# Substitutions in a minibinder against indolepyruvate oxidoreductase

The target is indolepyruvate oxidoreductase from Ignisphaera.

Target sequence: MKIEIAVCGVGGQGVVTMSAVIGEICVRRGLNVVAAETHGMAQRMGSVEVFVRIGDVEAPLISPASADYVVALEMVEALRGVRYLKRCGWILVSNIYIPPPGSDRVPSRRQVIELLSKLPIKMIVIDVEEIINRLEDPRVVNMAMLGALLSFKDISKILPIDVAEDVVQGMLGSVNREALAMGYRQALEKMNNGNGIYVSNVCTYSTAPSSNQG

Starting binder sequence: MAKDKKSRANSIVADTLINMLFKGEPYSEEIFEKGVQYFKNMYKEFKGEDLTEEKEKELKELAKELLKEADQ

Computed backbone of the complex, before any changes:
């Protein structure tokens, strides 16, 4: 089994911290995990990207555009991260919007969603602004998005939410654990009601789960 | 594999559309080639070797087909 996750965001959003939390969960679960930062792929200052691979990850041959999941902690960074996503993979997009100052053109929130909707991918938009407002802590963006990721069945089978909550409590404290739980519940609700879910028409022809490899 | 080729071509498509959006410009061969170059750089970073000219040509052809579909 192999799961590949790309995490992208701007500096200060805790991209590296998210990968460290995933790594600790994997250690507790007895899973192999490799994480790597990419500095040469960032096209502008302030972007941070980490690739996390879980399972049969001894192979040094990371294929470009092979991520099963992309987790974008900031809306514009989702446009950068989607380049790593395999066809019909999932992109989880935070609604946190931090456009770079002084740029010639910066896409609006609507333009980001519209462009991603044209691609042969699956997308879920997470209302992280609601979570940080309720917890009154803007530093929990990464854990809210990790919670959303853990709601996916392929992820939850190997990274159970109860183990993740224990890890986050110990490493980051109770506000971050609560953010994780809120992100997890919000993503489950959205998967059930379709709110904030965008699935390309070409991705609706998947066969049985065992035949969908990429 | 066909899925791997489509995923790689989709990466080029995504970068082309993203660059058009950031620049506020319509499609051009110059913008498309920048997407191809970004993919070649990513390929080398991840695989440790250059993309062959044969594979590059194949991916460019597929990416142009997929770009036509995305414009519909």
């Amino acid at each position: 089994m192999k799961i590949e996750i790309a995490v992208c965001g701007v500096g200060g959003q805790g991209v590296v911290t998210m990968s460290a939390v995933i790594g600790e969960i994997c250690v507790r679960r007895g899973l192999n995990v490799v994480a790597a930062e990419t500095h040469g792929m960032a096209q502008r200052m302030g972007s941070v990207e980490v690739f996390v691979r879980i399972g049969d990850v001894e192979a040094p041959l990371i294929s470009p555009a092979s991520a099963d999941y992309v987790v974008a902690l900031e809306m514009v960074e989702a446009l950068r991260g989607v380049r790593y996503l395999k066809r019909c993979g999932w992109i989880l997009v935070s609604n946190i919007y931090i456009p770079p100052p002084g740029s010639d053109r910066v896409p609006s929130r609507r333009q980001v969603i519209e462009l991603l909707s044209k691609l042969p991918i699956k997308m879920i938009v997470i209302d992280v602004e609601e979570i940080i407002n309720r917890l009154e802590d803007p530093r929990v963006v990464n854990m809210a998005m990790l919670g959303a990721l853990l709601s996916f069945k392929d992820i939850s089978k190997i990274l159970p939410i109860d183990v993740a909550e224990d890890v986050v409590q110990g490493m980051l404290g109770s506000v971050n654990r609560e953010a994780l739980a809120m992100g997890y519940r919000q993503a489950l609700e959205k998967m059930n009601n379709g709110n904030g879910i965008y699935v390309s028409n070409v991705c609706t022809y998947s066969t049985a789960p065992s035949s969908n490899q990429g | 594999m066909a899925k791997d080729k489509k995923s790689r071509a989709n990466s080029i498509v995504a970068d082309t559309l993203i660059n058009m959006l950031f620049k506020g410009e319509p499609y051009s061969e110059e913008i498309f080639e920048k997407g191809v170059q970004y993919f070649k750089n990513m390929y080398k970073e991840f695989k440790g070797e250059d993309l062959t000219e044969e594979k590059e040509k194949e991916l460019k052809e597929l990416a142009k087909e997929l770009l036509k579909e995305a414009d519909q």

Every structure here is computed, and every binding outcome is inferred from those models rather than measured.

## Design 1: Lys6 to Arg, Ala14 to Thr

The starting binder is our first parent. On its first helix, Lys6 lies against the target's like-charged Arg87, and Ala14 rests on the target's Leu119. With Lys6 to Arg and Ala14 to Thr, the binder is expected to bind far less tightly, so the parent stays.

Arg6 remains beside target Arg87, Thr14 only grazes target Val82 and Leu119, and binder Ser7 comes off target Lys86. The charge repulsion persists, and a hydroxyl may suit that hydrophobic patch poorly, but we cannot separate the two substitutions.

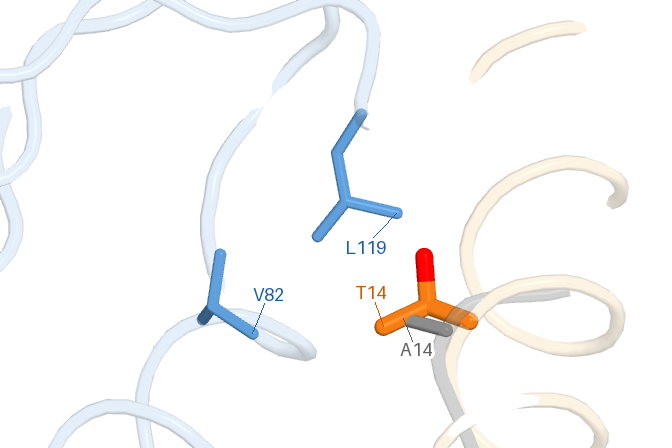
Ala14 to Thr beside target Val82 and Leu119, with the old side chain gray, the new one orange and target residues blue. Only one of the repeated predictions is pictured each time, with dashes for its possible hydrogen bonds; the description keeps to bonds found in a majority of the models.

## Design 2: Asn10 to Gln, Leu17 to Lys, Asn19 to Leu, Met42 to Leu

In the parent, Asn10 touches target Pro120, Leu17 touches target Leu115, and Met42, on the second helix, sits against target Pro64 and Tyr84. Asn19 has no steady partner. Following their replacement by Gln10, Lys17, Leu19 and Leu42, the complex shows severely impaired predicted binding, and none is kept.

The binder can no longer be placed reliably, so there are no new contacts to read and no way to single out a cause.

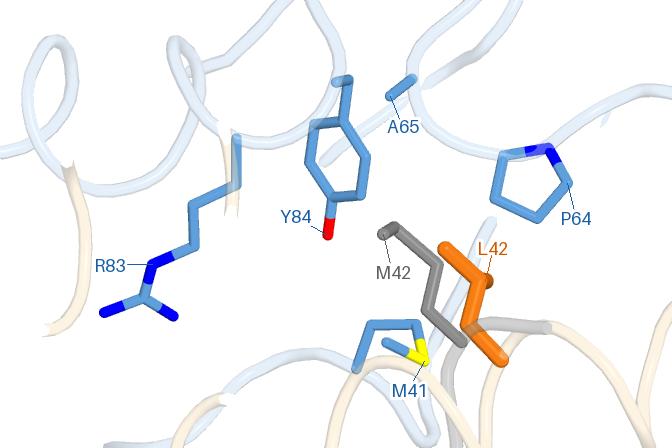
Met42 to Leu, overlaid on the parent's pose, near target Met41, Pro64 and Tyr84.

## Design 3: Leu21 to Arg, Tyr43 to Ile

Binder Leu21 nestles among target Pro107, Gln111 and Leu115, while binder Tyr43 leans on target Pro64. Introduce Leu21 to Arg with Tyr43 to Ile and what you get is a steep decline in predicted binding. The parent stands.

No dependable binding mode emerges. Putting a charged arginine on a largely nonpolar patch is a plausible cost, though losing the tyrosine ring could also matter.

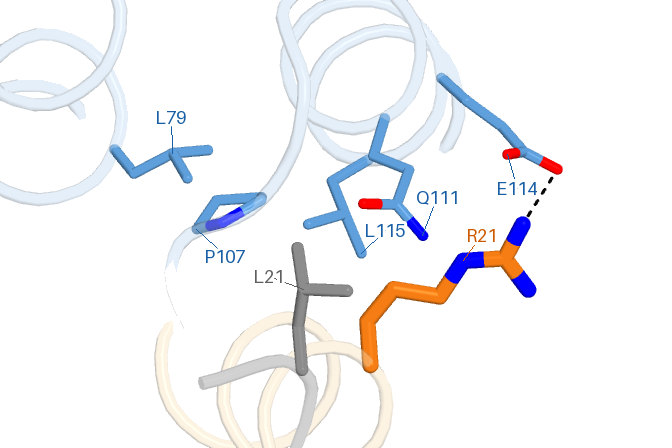
Leu21 to Arg among target Leu79, Pro107, Gln111 and Leu115.

## Design 4: Asn10 to Glu, Phe22 to Trp

Binder Asn10 meets target Pro120, and Phe22, near the end of the same helix, covers target Leu79 and Pro107. Introduced into the parent, Asn10 to Glu and Phe22 to Trp produce a large loss in modelled binding, and both are dropped.

The binder's position becomes uncertain. The indole may be too large for the phenylalanine's site, or a carboxylate may be costly to bury against proline.

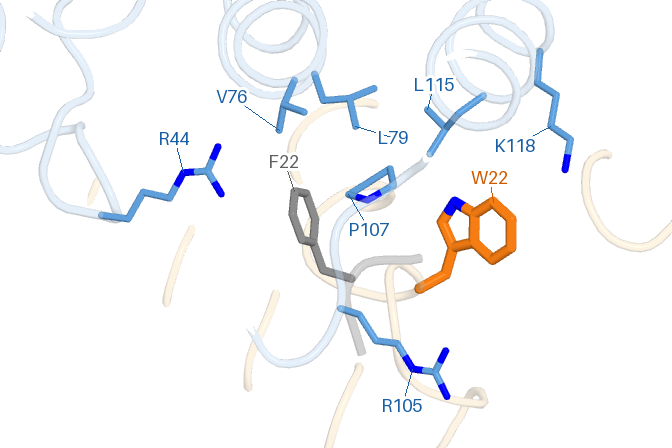
Phe22 to Trp, overlaid on the parent's pose, near target Val76, Leu79 and Pro107.

## Design 5: Ser7 to Trp, Gly24 to Glu

Binder Ser7 touches target Lys86 and hydrogen-bonds to the backbone of Arg87. Gly24, in a binder loop, brushes target Arg105. For Ser7 to Trp with Gly24 to Glu, the predicted call is sharply reduced binding, and we keep the parent.

The modelled complex is too uncertain to interpret. Tryptophan probably cannot reproduce a small polar residue's close approach to the backbone, and replacing glycine may strain the loop.

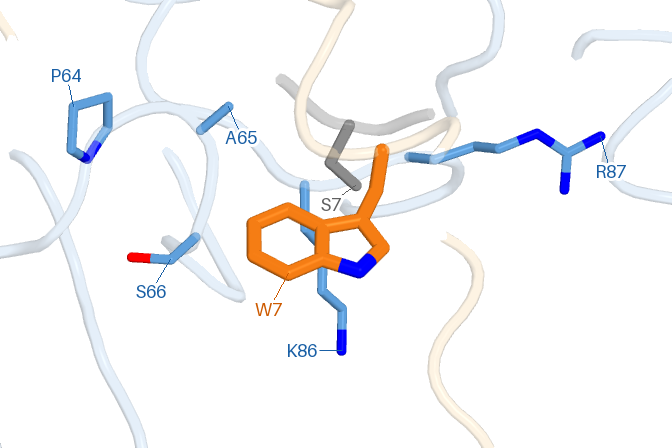
Ser7 to Trp beside target Ala65, Lys86 and Arg87.

## Design 6: Asn10 to Met, Ala14 to Leu

Asn10 and Ala14 sit a turn apart on the binder, facing target Pro120 and Leu119 respectively. With Asn10 to Met and Ala14 to Leu, the binder is expected to bind much less tightly, so neither carries forward.

It finds no convincing placement. Extra hydrophobic surface is evidently not enough here. Every design that replaces Asn10 has fared badly, which suggests the short amide matters, although it has never changed alone.

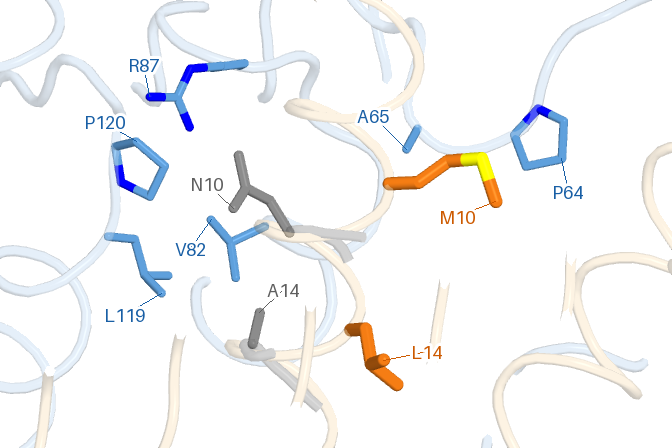
Ala14 to Leu and Asn10 to Met, overlaid on the parent's pose, near target Val82, Arg87, Leu119 and Pro120.

## Design 7: Asp15 to Pro, Asn41 to His

Binder Asp15, midway along the first helix, forms a salt bridge with target Arg83, while binder Asn41 makes no lasting contact. Following Asp15 to Pro and Asn41 to His, the complex shows greatly impaired computed binding, and the parent is retained.

There is no trustworthy interface to inspect. Proline cannot form the salt bridge, but the likelier problem is that it lacks a backbone NH and tends to break a helix.

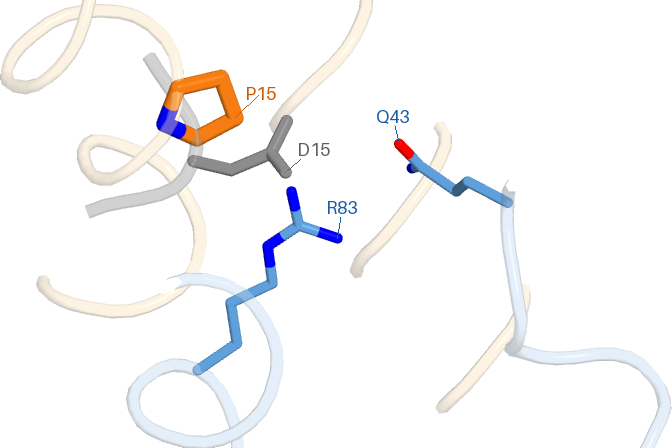
Asp15 to Pro, overlaid on the parent's pose, beside target Gln43 and Arg83.

## Design 8: Phe22 to Glu, Asn41 to Trp

The parent's Phe22 lies over target Leu79 and Pro107, and its Asn41 has no consistent target partner. Introduce Phe22 to Glu with Asn41 to Trp and you get a large drop in predicted binding. Neither is kept.

The model cannot settle on where the binder sits. A carboxylate would have to shed water against nonpolar side chains with little in return, a reasonable explanation, though Trp41 may contribute.

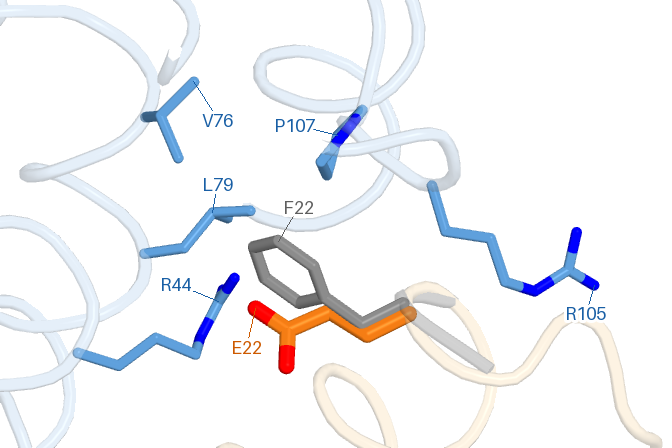
Phe22 to Glu near target Val76, Leu79, Arg105 and Pro107.

## Design 9: Ser7 to Asn, Arg8 to Tyr

Binder Ser7 contacts target Lys86 and the Arg87 backbone, while its neighbour Arg8 only skims target Pro64 and Ala65. Introduced into the parent, Ser7 to Asn and Arg8 to Tyr produce a gain in predicted binding. This design becomes the parent.

Asn7 keeps the backbone hydrogen bond and the Lys86 contact, and also reaches target Ala65. Tyr8 settles onto target Pro64. Aromatic rings pair well with proline, and removing an arginine may help near a positively charged surface, but the credit belongs to the pair.

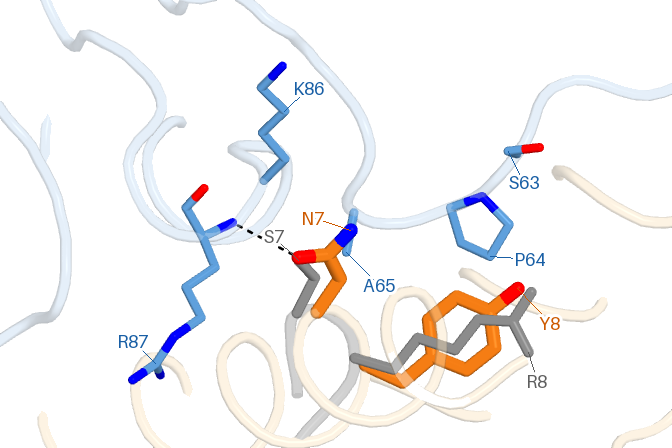
Ser7 to Asn and Arg8 to Tyr with target Pro64, Ala65, Lys86 and Arg87.

## Design 10: Asp15 to Thr, Tyr38 to Phe

In this parent, Asp15 lies against target Arg83 and forms a salt bridge with it, and Tyr38, on the second helix, lightly touches target Met41 and Arg83. For Asp15 to Thr with Tyr38 to Phe, the prediction is enhanced binding, and both pass into the new parent.

Thr15 still rests on Arg83, and Phe38 engages target Met41, Gln43 and Arg83. Binder Asn7, Tyr43 and Phe46 lose contact with target Ala65, Pro64 and Thr38 respectively. The salt bridge appears dispensable in this combination, perhaps because the ring seats better without its hydroxyl.

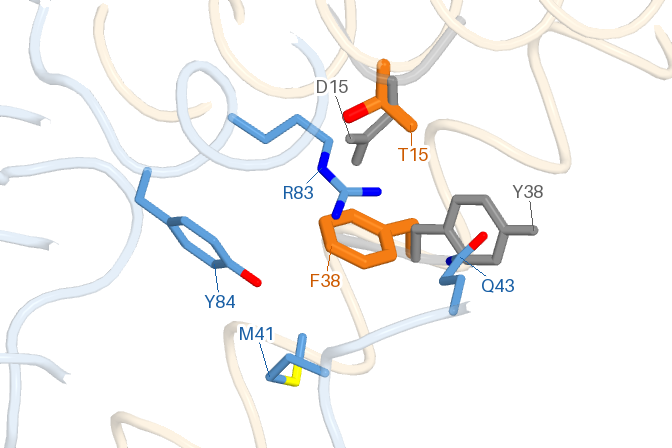
Tyr38 to Phe and Asp15 to Thr with target Met41, Gln43, Arg83 and Tyr84.

## Design 11: Lys6 to Arg, Ser11 to Tyr

Binder Lys6 is still beside target Arg87, and binder Ser11 hydrogen-bonds to the backbone of target Arg83. With Lys6 to Arg and Ser11 to Tyr, the binder is expected to bind far more weakly, so the parent holds.

Arg6 keeps the like-charge pairing. Tyr11 touches target Ala65, Arg83 and Tyr84, but the hydrogen bond is gone, and binder Phe38 loses target Met41 and Arg83. The large ring may crowd a close-fitting spot. Arg6 also appears in design 1, however, and may share the blame.

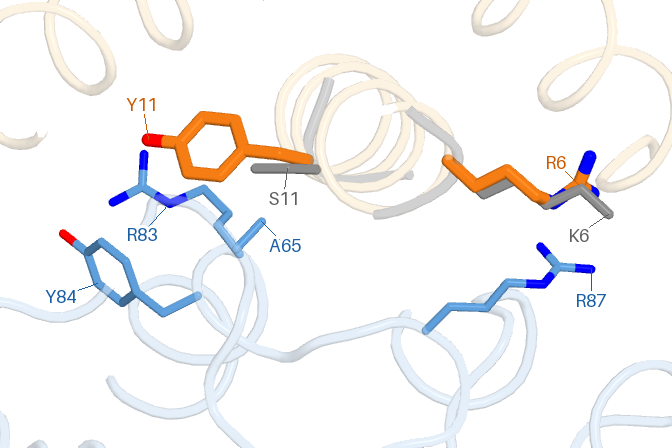
Ser11 to Tyr and Lys6 to Arg with target Ala65, Arg83, Tyr84 and Arg87.

## Design 12: Lys6 to Leu, Leu17 to Lys, Ile18 to Val, Ala70 to Ile

The parent's Lys6 faces target Arg87, Leu17 touches target Leu115, and Ile18 spans target Leu79, Arg83 and Leu115. Ala70, on the binder's third helix, has no steady contact. Following the change to Leu6, Lys17, Val18 and Ile70, the complex shows improved predicted binding, and this design takes over as parent.

Leu6 lies along Arg87 without the like charge. Lys17 retains Leu115, presumably through its aliphatic stem, Val18 keeps Leu79 and Leu115, and Ile70 just reaches target Lys118 and Pro120. Binder Asn10 gains target Arg87, while binder Ala14 eases off target Leu119. Relief of repulsion is an attractive explanation, but no design isolates it.

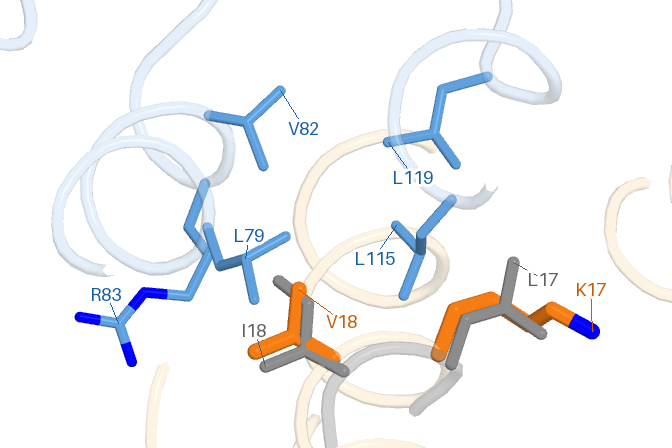
Ile18 to Val and Leu17 to Lys near target Leu79, Arg83, Leu115 and Leu119.

## Design 13: Ala14 to Ile, Phe22 to Leu

Binder Ala14 now only grazes target Val82 and Leu119, while binder Phe22 covers target Val76, Leu79, Arg80 and Pro107. Introduced into the parent, Ala14 to Ile and Phe22 to Leu produce essentially no net change in computed binding, and the parent stays.

Ile14 fills in against target Val82, Arg83 and Leu119, whereas Leu22 holds only Pro107. Binder Lys17 shifts from target Leu115 to Leu119, and binder Leu21 picks up target Leu79. A gain may offset a loss, or both substitutions may be nearly neutral.

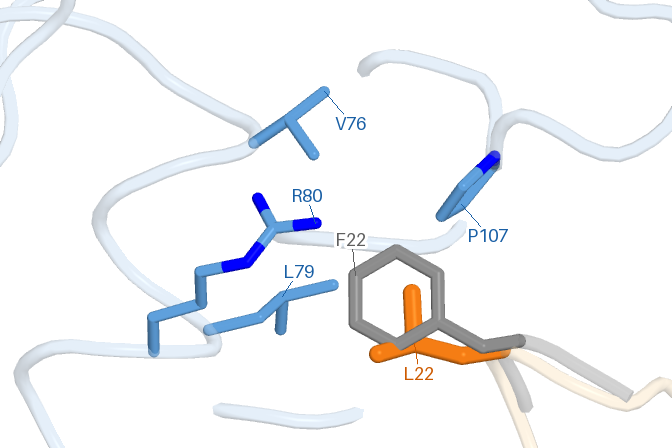
Phe22 to Leu with target Val76, Leu79, Arg80 and Pro107.

## Design 14: Val18 to Ile, Glu45 to Ile, Phe46 to Gln, Lys47 to Val

Binder Val18 touches target Leu79 and Leu115. On the second helix, Glu45 brushes target Met41, Lys47 rests on target Pro64, and Phe46 is surrounded by target Met41, Phe51, Ile62, Ser63, Pro64 and Tyr84. Introduce Ile18, Ile45, Gln46 and Val47 and what you get is a decline in predicted binding, so none is adopted.

Gln46 keeps only Pro64, while Ile45 and Val47 touch what their predecessors did. Ile18 trades target Leu115 for Arg83. Binder Asn7 gains target Ala65 as binder Met42 loses it, and binder Phe39 gains Pro64. Taking the aromatic ring out of its hydrophobic pocket is the likeliest cost, though that remains an inference.

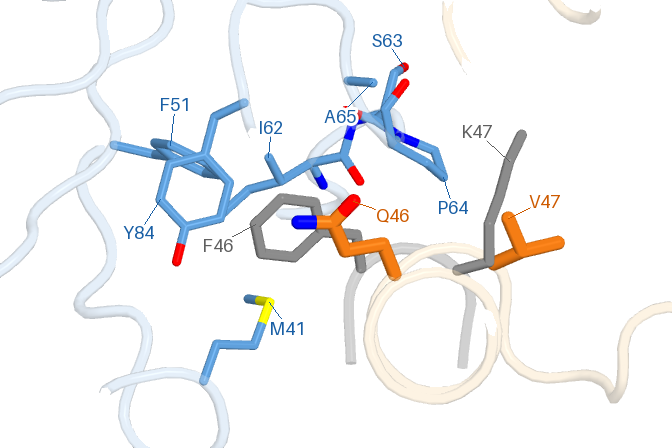
Phe46 to Gln and Lys47 to Val near target Met41, Phe51, Ile62, Pro64 and Tyr84.

## Design 15: Ala14 to Ile, Lys47 to Leu

The parent's Ala14 sits at the edge of contact with target Val82 and Leu119, and its Lys47 lies on target Pro64. For Ala14 to Ile with Lys47 to Leu, the predicted call is about the same binding, and the parent remains.

Ile14 again meets target Val82, Arg83 and Leu119, and Leu47 keeps Pro64. Binder Lys17 and Leu21 gain target Leu119 and Leu79 respectively, but binder Lys17 and Val18 both lose target Leu115. The larger residue at position 14 seems to redistribute packing without improving it.

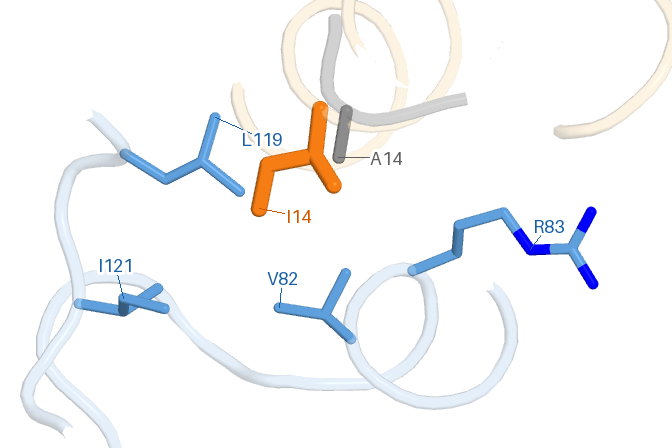
Ala14 to Ile with target Val82, Arg83, Leu119 and Ile121.

## The final binder and what the predictions favor

Design 12 is the best overall, with far better predicted binding than the start and a confidently modelled interface. It carries Lys6 to Leu, Ser7 to Asn, Arg8 to Tyr, Asp15 to Thr, Leu17 to Lys, Ile18 to Val, Tyr38 to Phe and Ala70 to Ile.

Final sequence: MAKDKLNYANSIVATTKVNMLFKGEPYSEEIFEKGVQFFKNMYKEFKGEDLTEEKEKELKELAKELLKEIDQ

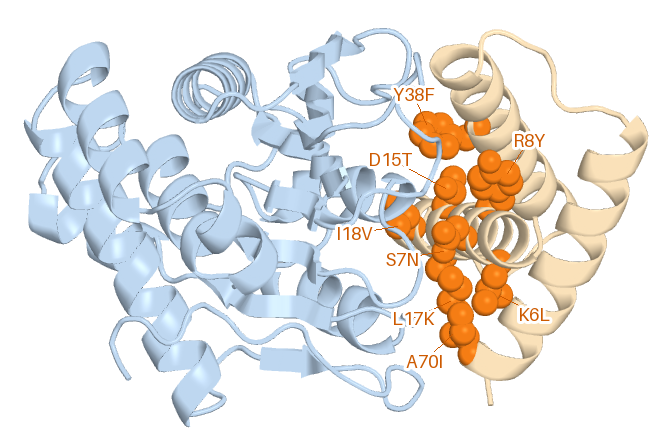
The whole final complex, with the target pale blue, the binder pale orange and side chains that differ from the start as orange spheres.

Substitutions always come in groups here, so individual preferences are inferred. Early in the binder's first helix, the predictions favor an uncharged residue at 6 beside target Arg87 and an aromatic at 8 on target Pro64. They favor small polar residues at 7, 10 and 11: Asn7 and Ser11 hydrogen-bond to the target backbone, and Asn10 to target Arg87. Further along, a compact threonine at 15 suffices against target Arg83, and hydrophobic residues at 18, 21 and 22 cover the patch formed by target Leu79, Pro107 and Leu115.

On the binder's second helix, the predictions favor Phe38, Met42 and especially Phe46, which together pack around target Met41, Pro64 and Tyr84. There is some latitude elsewhere in the binder, with isoleucine tolerated at 14, lysine at 17, and leucine at 22 or 47. The models argue against arginine at 6, bulky aromatics at 7 or 11, replacing Asn10, proline within the first helix, charge at 21 or 22, tryptophan at 22, and a polar side chain in place of Phe46.